An exposed loop tyrosine marks the site on this pentapeptide repeat-containing protein from Eubacteriales where a nanobody (VHH) is modelled to bind. All structures and effects described here come from computation, and none has been confirmed by experiment.

Target sequence: MRMFEQEEYDGQDFAGLKEPEQQVEELKFHDCRFDGGDFSESVFKNCSFEKCRFTGARLGACRFEHCSIVNCTFQYAGLFAAVFEECKLTGTVFVGANTASIQIIGGDWSYTDLREMDFYKMELENINFRGADLNRAKLEKCRIKNCDFEGAMISGASFRQSDLRDSNLGATDILGADFRGARIDVQQAIDMARALGAKFEP

Starting nanobody: EVQLVESGGGLVQPGGSLRLSCAASGYSVSSNLMGWYRQAPGKGREFVAAIFVFGFTYYADSVKGRFTISRDNSKNTVYLQMNSLRAEDTAVYYCAALGDGLDDVDYWGQGTQVTVSS

Computed backbone of the complex, before any changes:
């Protein structure tokens, strides 16, 4: 018997549910609780999660492909080697989650709580980070291409030795972050000069 | 019917503090995106702060470090703690119930006046 026989679930308590290595497609969950669950190595395709809780869930090596994960929490979740491909994460929080070796492939991560997350050596391309909280995040030795950080919080973040060319740093606290050894483009150099109080007049 | 009722406005000296409250009815503040906006005389309405369903908060640059948005679910109320107030903070402050994003306001309160003057 399939655990999810319905296409939509509202207000359901699935705490402690163990469904590792499953393929889950085109399901909608609203205000559902998955706390302490085990979905390790499962694949979620075209699913929708709104206002859902994954507190302390085991999500190691899981994949979310083309999912909407809006206003959810992964607080304290195990997301080691998890993959988020072309997902929408707006309003979702990752405080205290284990995100080692996570992969993010495109998608909308605007207004997401990513404080202190470690992105070391990651490839980050075509990602919307507008308004995200990246305070004290480690984005060191990353390849960061065509990403939008407009209005993101980056105080205390490190971009040391990262390639940032072709990404937008508009409306960020550039002076509050560390860019030593970073590769930057002309617009970013202008942004940095202006943050220091200089006038760039080509 | 959704109602958002602001209170706590008033006259305060520069450097002072005020706490605004927004009591909601017909709408759950704990389950939805809530925000504060303000409108100074002769200006458009501008974003101040928002609180998301699981506690993520976002602030306009002009108020970061001075203002704190919070909520009390037992009272179905959203707060704006305003510290280190400046003359340029003078405005009518509006509570807002937001849809999917900060540009998508579903319901507005009637507003409360905050005046910062020596």
């Amino acid at each position: 018997m399939r655990m999810f026989e319905q296409e939509e679930y509202d207000g359901q308590d699935f705490a402690g549910l163990k469904e590792p290595e499953q393929q889950v497609e085109e399901l909608k969950f609203h205000d559902c609780r998955f706390d302490g669950g085990d979905f390790s190595e499962s694949v979620f395709k075209n699913c929708s999660f709104e206002k859902c809780r994954f507190t302390g869930a085991r999500l190691g090596a899981c994949r979310f492909e083309h999912c909407s994960i809006v206003n959810c929490t992964f607080q304290y979740a195990g997301l080691f080697a998890a993959v988020f491909e072309e997902c929408k994460l707006t309003g979702t929080v990752f405080v205290g989650a284990n995100t080692a070796s996570i992969q993010i492939i495109g998608g909308d991560w605007s207004y997401t709580d990513l404080r202190e997350m470690d992105f070391y050596k990651m490839e980050l391309e075509n990602i919307n980070f507008r308004g995200a909280d990246l305070n004290r995040a480690k984005l060191e030795k990353c390849r960061i291409k065509n990403c939008d950080f407009e209005g993101a919080m980056i105080s205390g973040a490190s971009f040391r030795q990262s390639d940032l060319r072709d990404s937008n740093l508009g409306a960020t606290d550039i002076l509050g972050a560390d860019f030593r050894g970073a590769r930057i483009d002309v617009q970013q150099a202008i942004d940095m000069a202006r943050a220091l109080g200089a006038k760039f007049e080509p | 019917e959704v109602q958002l009722v602001e209170s706590g406005g008033g006259l305060v000296q520069p450097g002072g503090s005020l706490r605004l409250s927004c009591a909601a009815s017909g709408y759950s503040v704990s389950s939805n995106l809530m925000g504060w906006y303000r409108q100074a005389p002769g200006k458009g309405r501008e974003f101040v702060a928002a609180i998301f369903v699981f506690g993520f908060t976002y602030y306009a640059d002009s108020v970061k470090g001075r203002f704190t948005i919070s909520r009390d679910n037992s009272k179905n109320t959203v707060y704006l703690q305003m510290n280190s107030l400046r003359a340029e903070d003078t405005a009518v402050y509006y509570c807002a119930a937001l849809g999917d994003g900060l540009d998508d306001v579903d319901y507005w309160g009637q507003g409360t006046q905050v005046t910062v003057s020596s």

Numbering is sequential along each chain and follows no antibody scheme. The tyrosine, target Y111, meets the nanobody's F52, F56 and Y58 in CDR2 and L102 in CDR3. All changes are made in the nanobody, each mutant being built on and compared with the current lead, initially the starting design.

The first mutant pairs F54D with L102I. F54 in CDR2 rests on target K51, C52, R53, N71, C72, T73 and V93, and L102 touches Y111. The interface is predicted to bind far worse, and no reliable pose emerges. A small, charged aspartate probably cannot cover the phenylalanine's broad patch, though L102I may contribute.

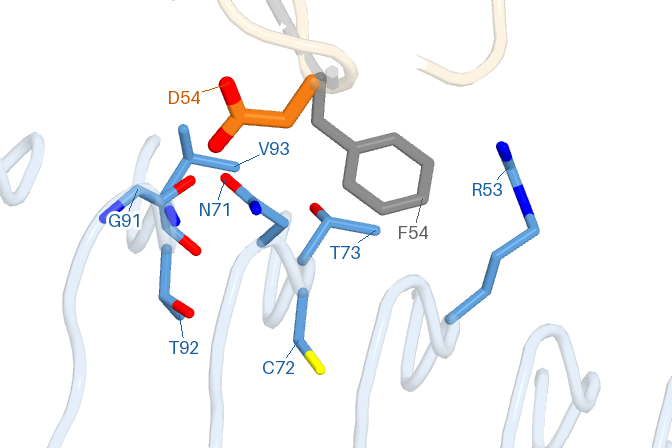
F54D laid onto the earlier pose near target R53, N71, T73 and V93, with the old side chain gray, the new one orange and target residues blue. Dashes in these pictures mark polar contacts in a single prediction; the text counts only contacts that most of the models share.

F52N and F56Q replace rings that lie against target G91 and Y111 (F52) and Y111, T112, D113, D133 and M153 (F56). Predicted binding deteriorates sharply, leaving the complex uncertain. Two amides may offer too little nonpolar surface around Y111.

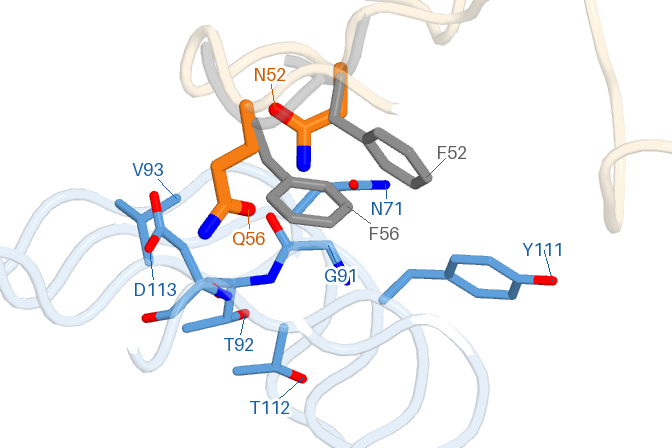
F52N and F56Q laid onto the earlier pose near target G91, Y111, T112 and D113.

F52I removes the same ring at 52, while Y58H alters a tyrosine that contacts target Y111, G131 and M153 and hydrogen-bonds to the G151 backbone. The pair severely compromises predicted affinity, and the nanobody cannot be placed with confidence. Isoleucine lacks a flat face and histidine lacks tyrosine's reach, so either could be responsible.

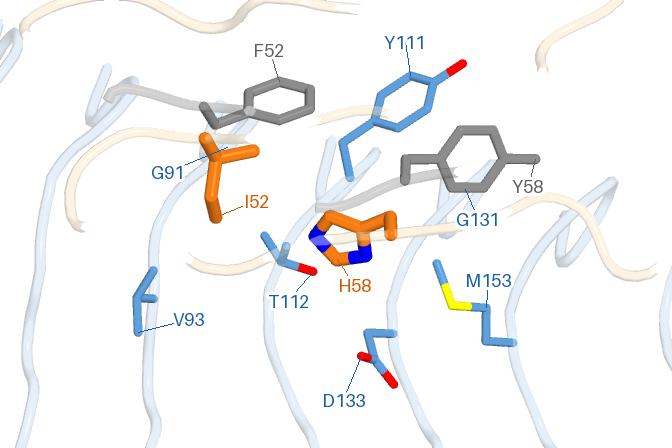
F52I and Y58H beside target G91, Y111, G131 and M153.

S31R, at a CDR1 serine making a backbone hydrogen bond with target K51, is combined with F54H on the patch around N71 and T73. The modelled interface binds far worse and has no dependable pose. Histidine is smaller and more polar than phenylalanine, and arginine adds positive charge near a lysine, both plausible costs.

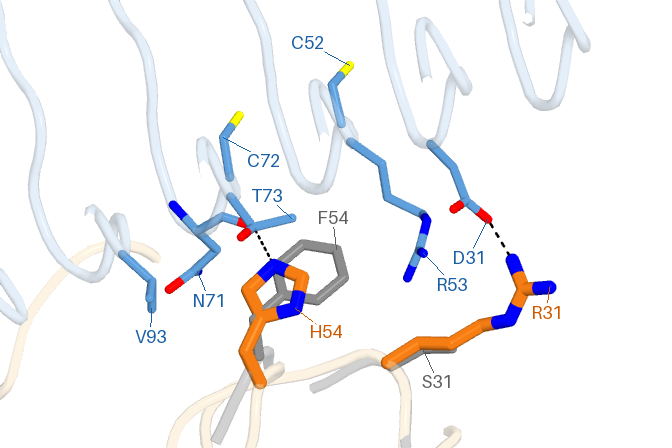
S31R and F54H with target D31, R53, N71 and T73.

S31L and F54W revisit those two positions and their contacts. Computed binding deteriorates. L31 keeps the backbone bond, while W54 retains target R53, C72, T73 and V93 and hydrogen-bonds to the N71 backbone, but loses K51 and C52. The larger ring may fit less well, although its effect is not separated from the leucine's.

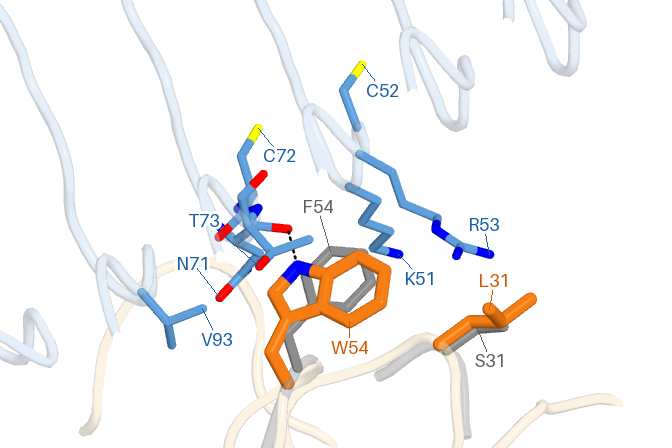
S31L and F54W with target K51, C52, R53 and N71.

F56N alone replaces the ring spanning target Y111 to M153. This mutation spares predicted affinity, and the current lead stays. N56 hydrogen-bonds to the target's G91 backbone and lies against V93 and D113, apparently making up for the lost packing. That tolerance points toward F52N in the earlier F52N/F56Q pair, though glutamine need not behave like asparagine.

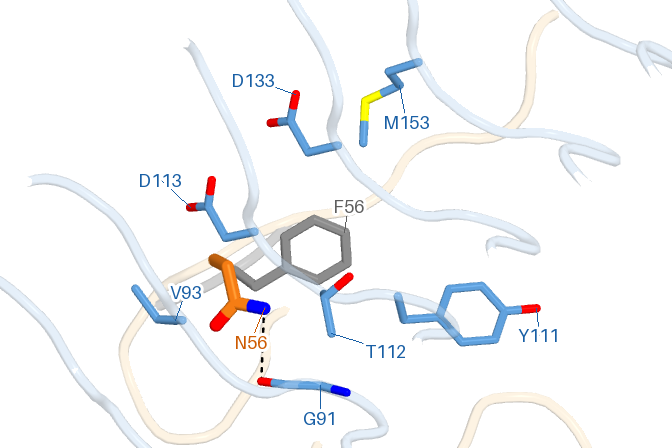
F56N among target G91, V93, Y111 and D113.

S31T adds a methyl group to the serine bonded to target K51. The interface is expected to bind no differently, and the change is not kept. The bond survives, as it does with leucine, consistent with an interaction made through the backbone.

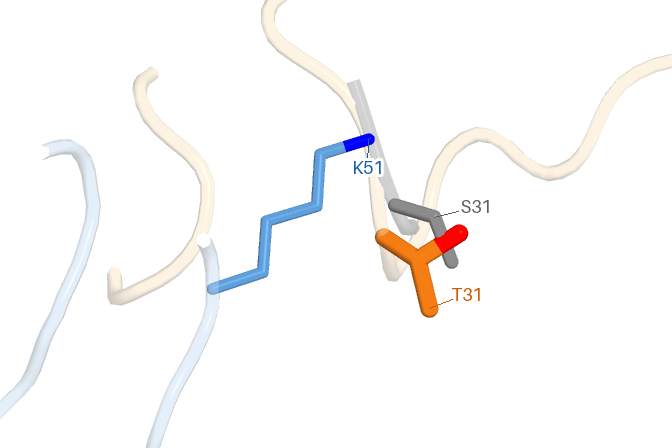
S31T beside target K51.

V53Y enlarges a CDR2 valine that touches target K51 and N71, and F54W enlarges its neighbour on the adjoining patch. Predicted binding deteriorates greatly, with no trustworthy pose. Since W54 still allows a pose when paired with L31, crowding by Y53, alone or with the tryptophan, is a likely cause.

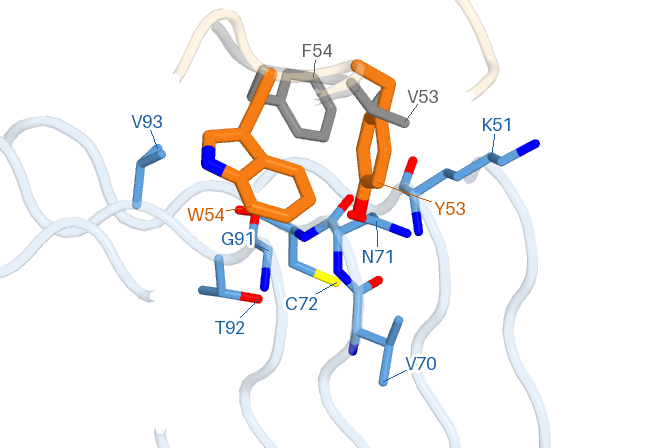
V53Y and F54W laid onto the earlier pose near target K51, V70, N71 and V93.

D100E and L102P both lie in CDR3, where D100 has no consistent target contact and L102 touches Y111. The pair boosts predicted affinity and becomes the current lead. E100 rests on target V70 and forms a salt bridge with K88, P102 keeps the Y111 contact, and nanobody L33 now meets target N71. Glutamate's extra methylene probably brings its charge within reach of the lysine, while proline may stiffen the loop; their shares are unresolved.

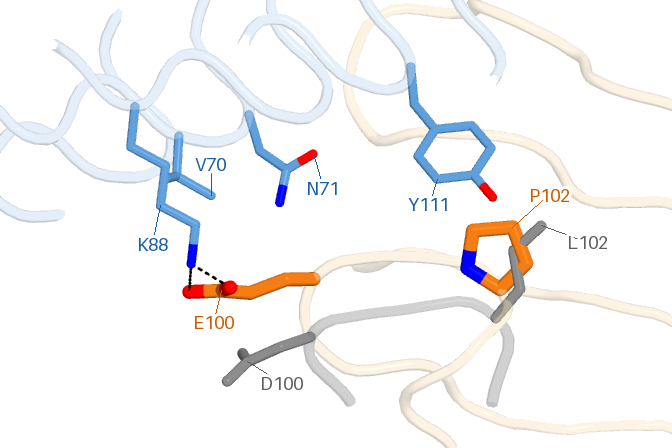
D100E and L102P with target V70, N71, K88 and Y111.

S31L, at the K51 bond, is next paired with F56D, whose ring here touches target Y111, D113, D133 and M153. The interface is predicted to bind far worse, and its pose becomes unreliable. Unlike the tolerated asparagine, aspartate brings negative charge toward D113 and D133, which suggests repulsion, though S31L is not cleared.

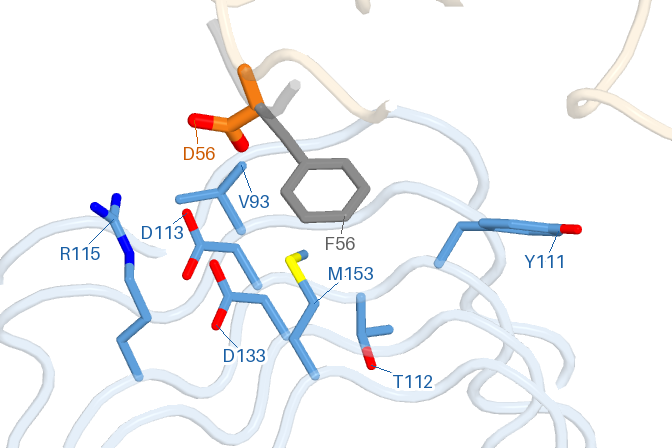
F56D among target Y111, D113, R115, D133 and M153.

S30G in CDR1 and Y59I in CDR2 alter residues with no steady hold on the target. Modelled binding remains comparable, and the pair is set aside. Neither new residue engages the target, and the contact between nanobody L33 and target N71 lapses without evident cost.

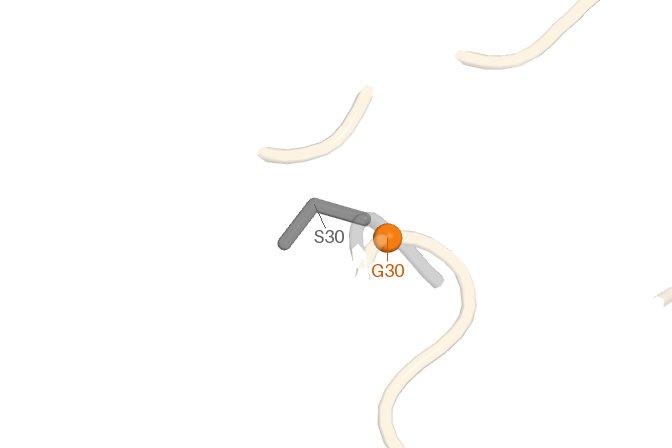
S30G, with no target residue near enough to draw.

Y58W replaces the tyrosine now touching target Y111 and G131 and bonded to the G151 backbone. It strongly compromises predicted affinity. W58 contacts Y111, G131 and M153, but its hydrogen bond goes to the G131 backbone instead, and nanobody V53 loses target N71. The bulkier ring may displace CDR2, and the histidine mutant's result also fits a preference for tyrosine's shape and hydroxyl.

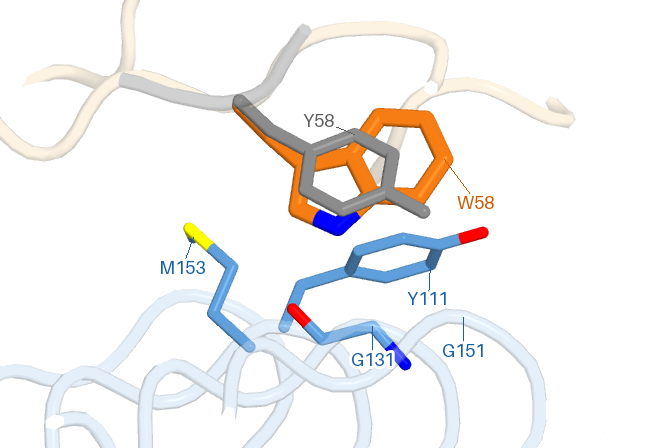
Y58W with target Y111, G131, G151 and M153.

L33G removes a CDR1 side chain that leans on target N71. The resulting interface is predicted to bind better, and the change joins the current lead. G33 makes no lasting contact, but nanobody E100 gains a backbone hydrogen bond with N71. Removing the leucine may give CDR3 room to settle against the target.

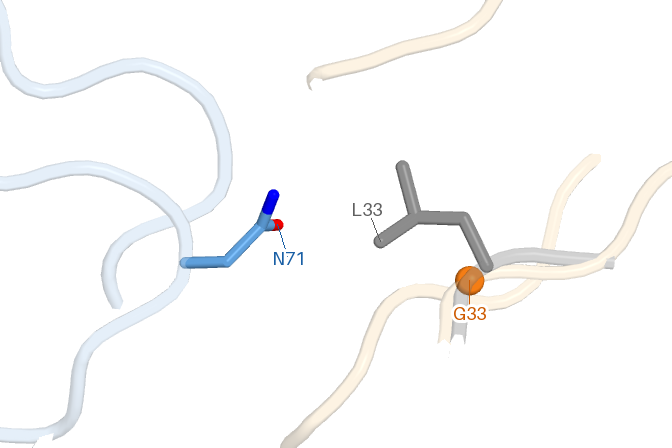
L33G beside target N71.

Y59I returns, now with D106K in CDR3; neither original residue contacts the target consistently. Computed binding improves, and both changes are carried forward. I59 only grazes target M153 and K106 stays clear, yet nanobody F47, F56 and Y58 gain contacts with target Y111, T112 and M153, respectively. The effect seems indirect, and the contacts do not reveal which change causes it.

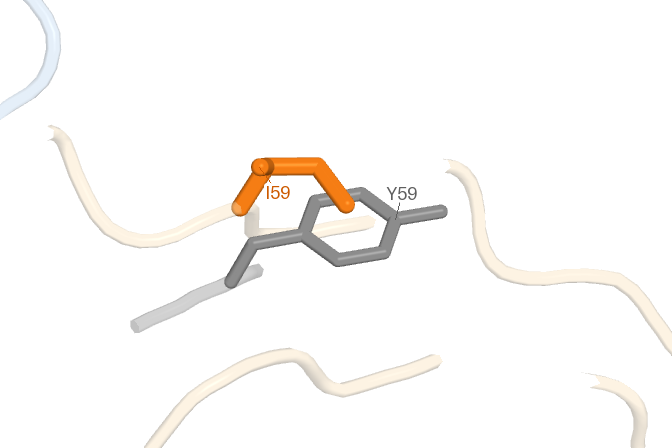
Y59I, with no target residue close enough to be shown.

D103W replaces a CDR3 aspartate that only brushes target Y111 and R130. The mutation greatly compromises predicted affinity and is dropped. W103 packs against and hydrogen-bonds to Y111, but framework F47 loses that tyrosine, and framework D61 parts from target D173, a contact between like charges. The indole may intrude on an already well-packed Y111, at a cost its own contacts do not repay.

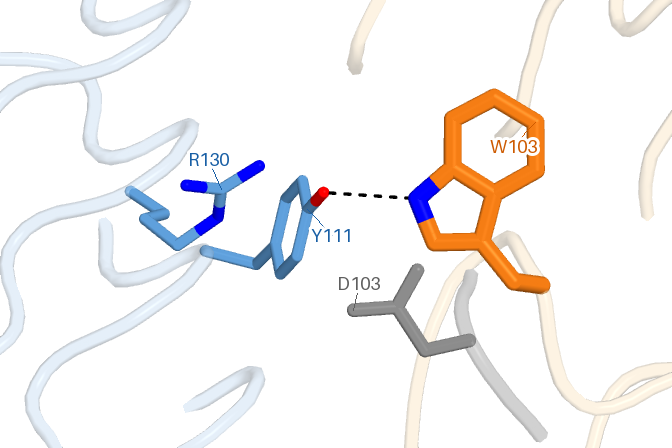
D103W with target Y111 and R130.

The best design overall carries L33G, Y59I, D100E, L102P and D106K. It has a confidently modelled interface and is predicted to bind far better than the start.

Final nanobody: EVQLVESGGGLVQPGGSLRLSCAASGYSVSSNGMGWYRQAPGKGREFVAAIFVFGFTYIADSVKGRFTISRDNSKNTVYLQMNSLRAEDTAVYYCAALGEGPDDVKYWGQGTQVTVSS

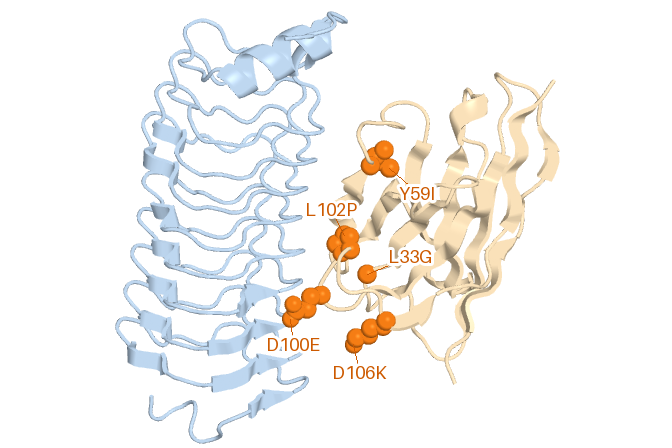
The final complex, with the target pale blue, the nanobody pale orange and side chains that differ from the start as orange spheres.

The predictions favor a binder that surrounds target Y111 with rings, here F47, F52, F56, Y58 and P102. Tyrosine at 58 also reaches the G151 backbone. Position 56 accepts phenylalanine or neutral asparagine, while an acid there, near target D113 and D133, appears unfavorable. Compact V53 and aromatic F54 suit the patch around target K51 and N71, although replacements at 52, 53 and 54 are seen only in pairs. At the edges, the modelled interface is polar: nanobody S31 (or threonine) and N32 bond to target K51, E100 pairs with K88, and framework K64 engages S155 and D173. Glycine is favored over leucine at 33. The predictions argue against stripping the CDR2 aromatics together and against tryptophan at 58 or 103, where added bulk scores new contacts but disturbs existing ones.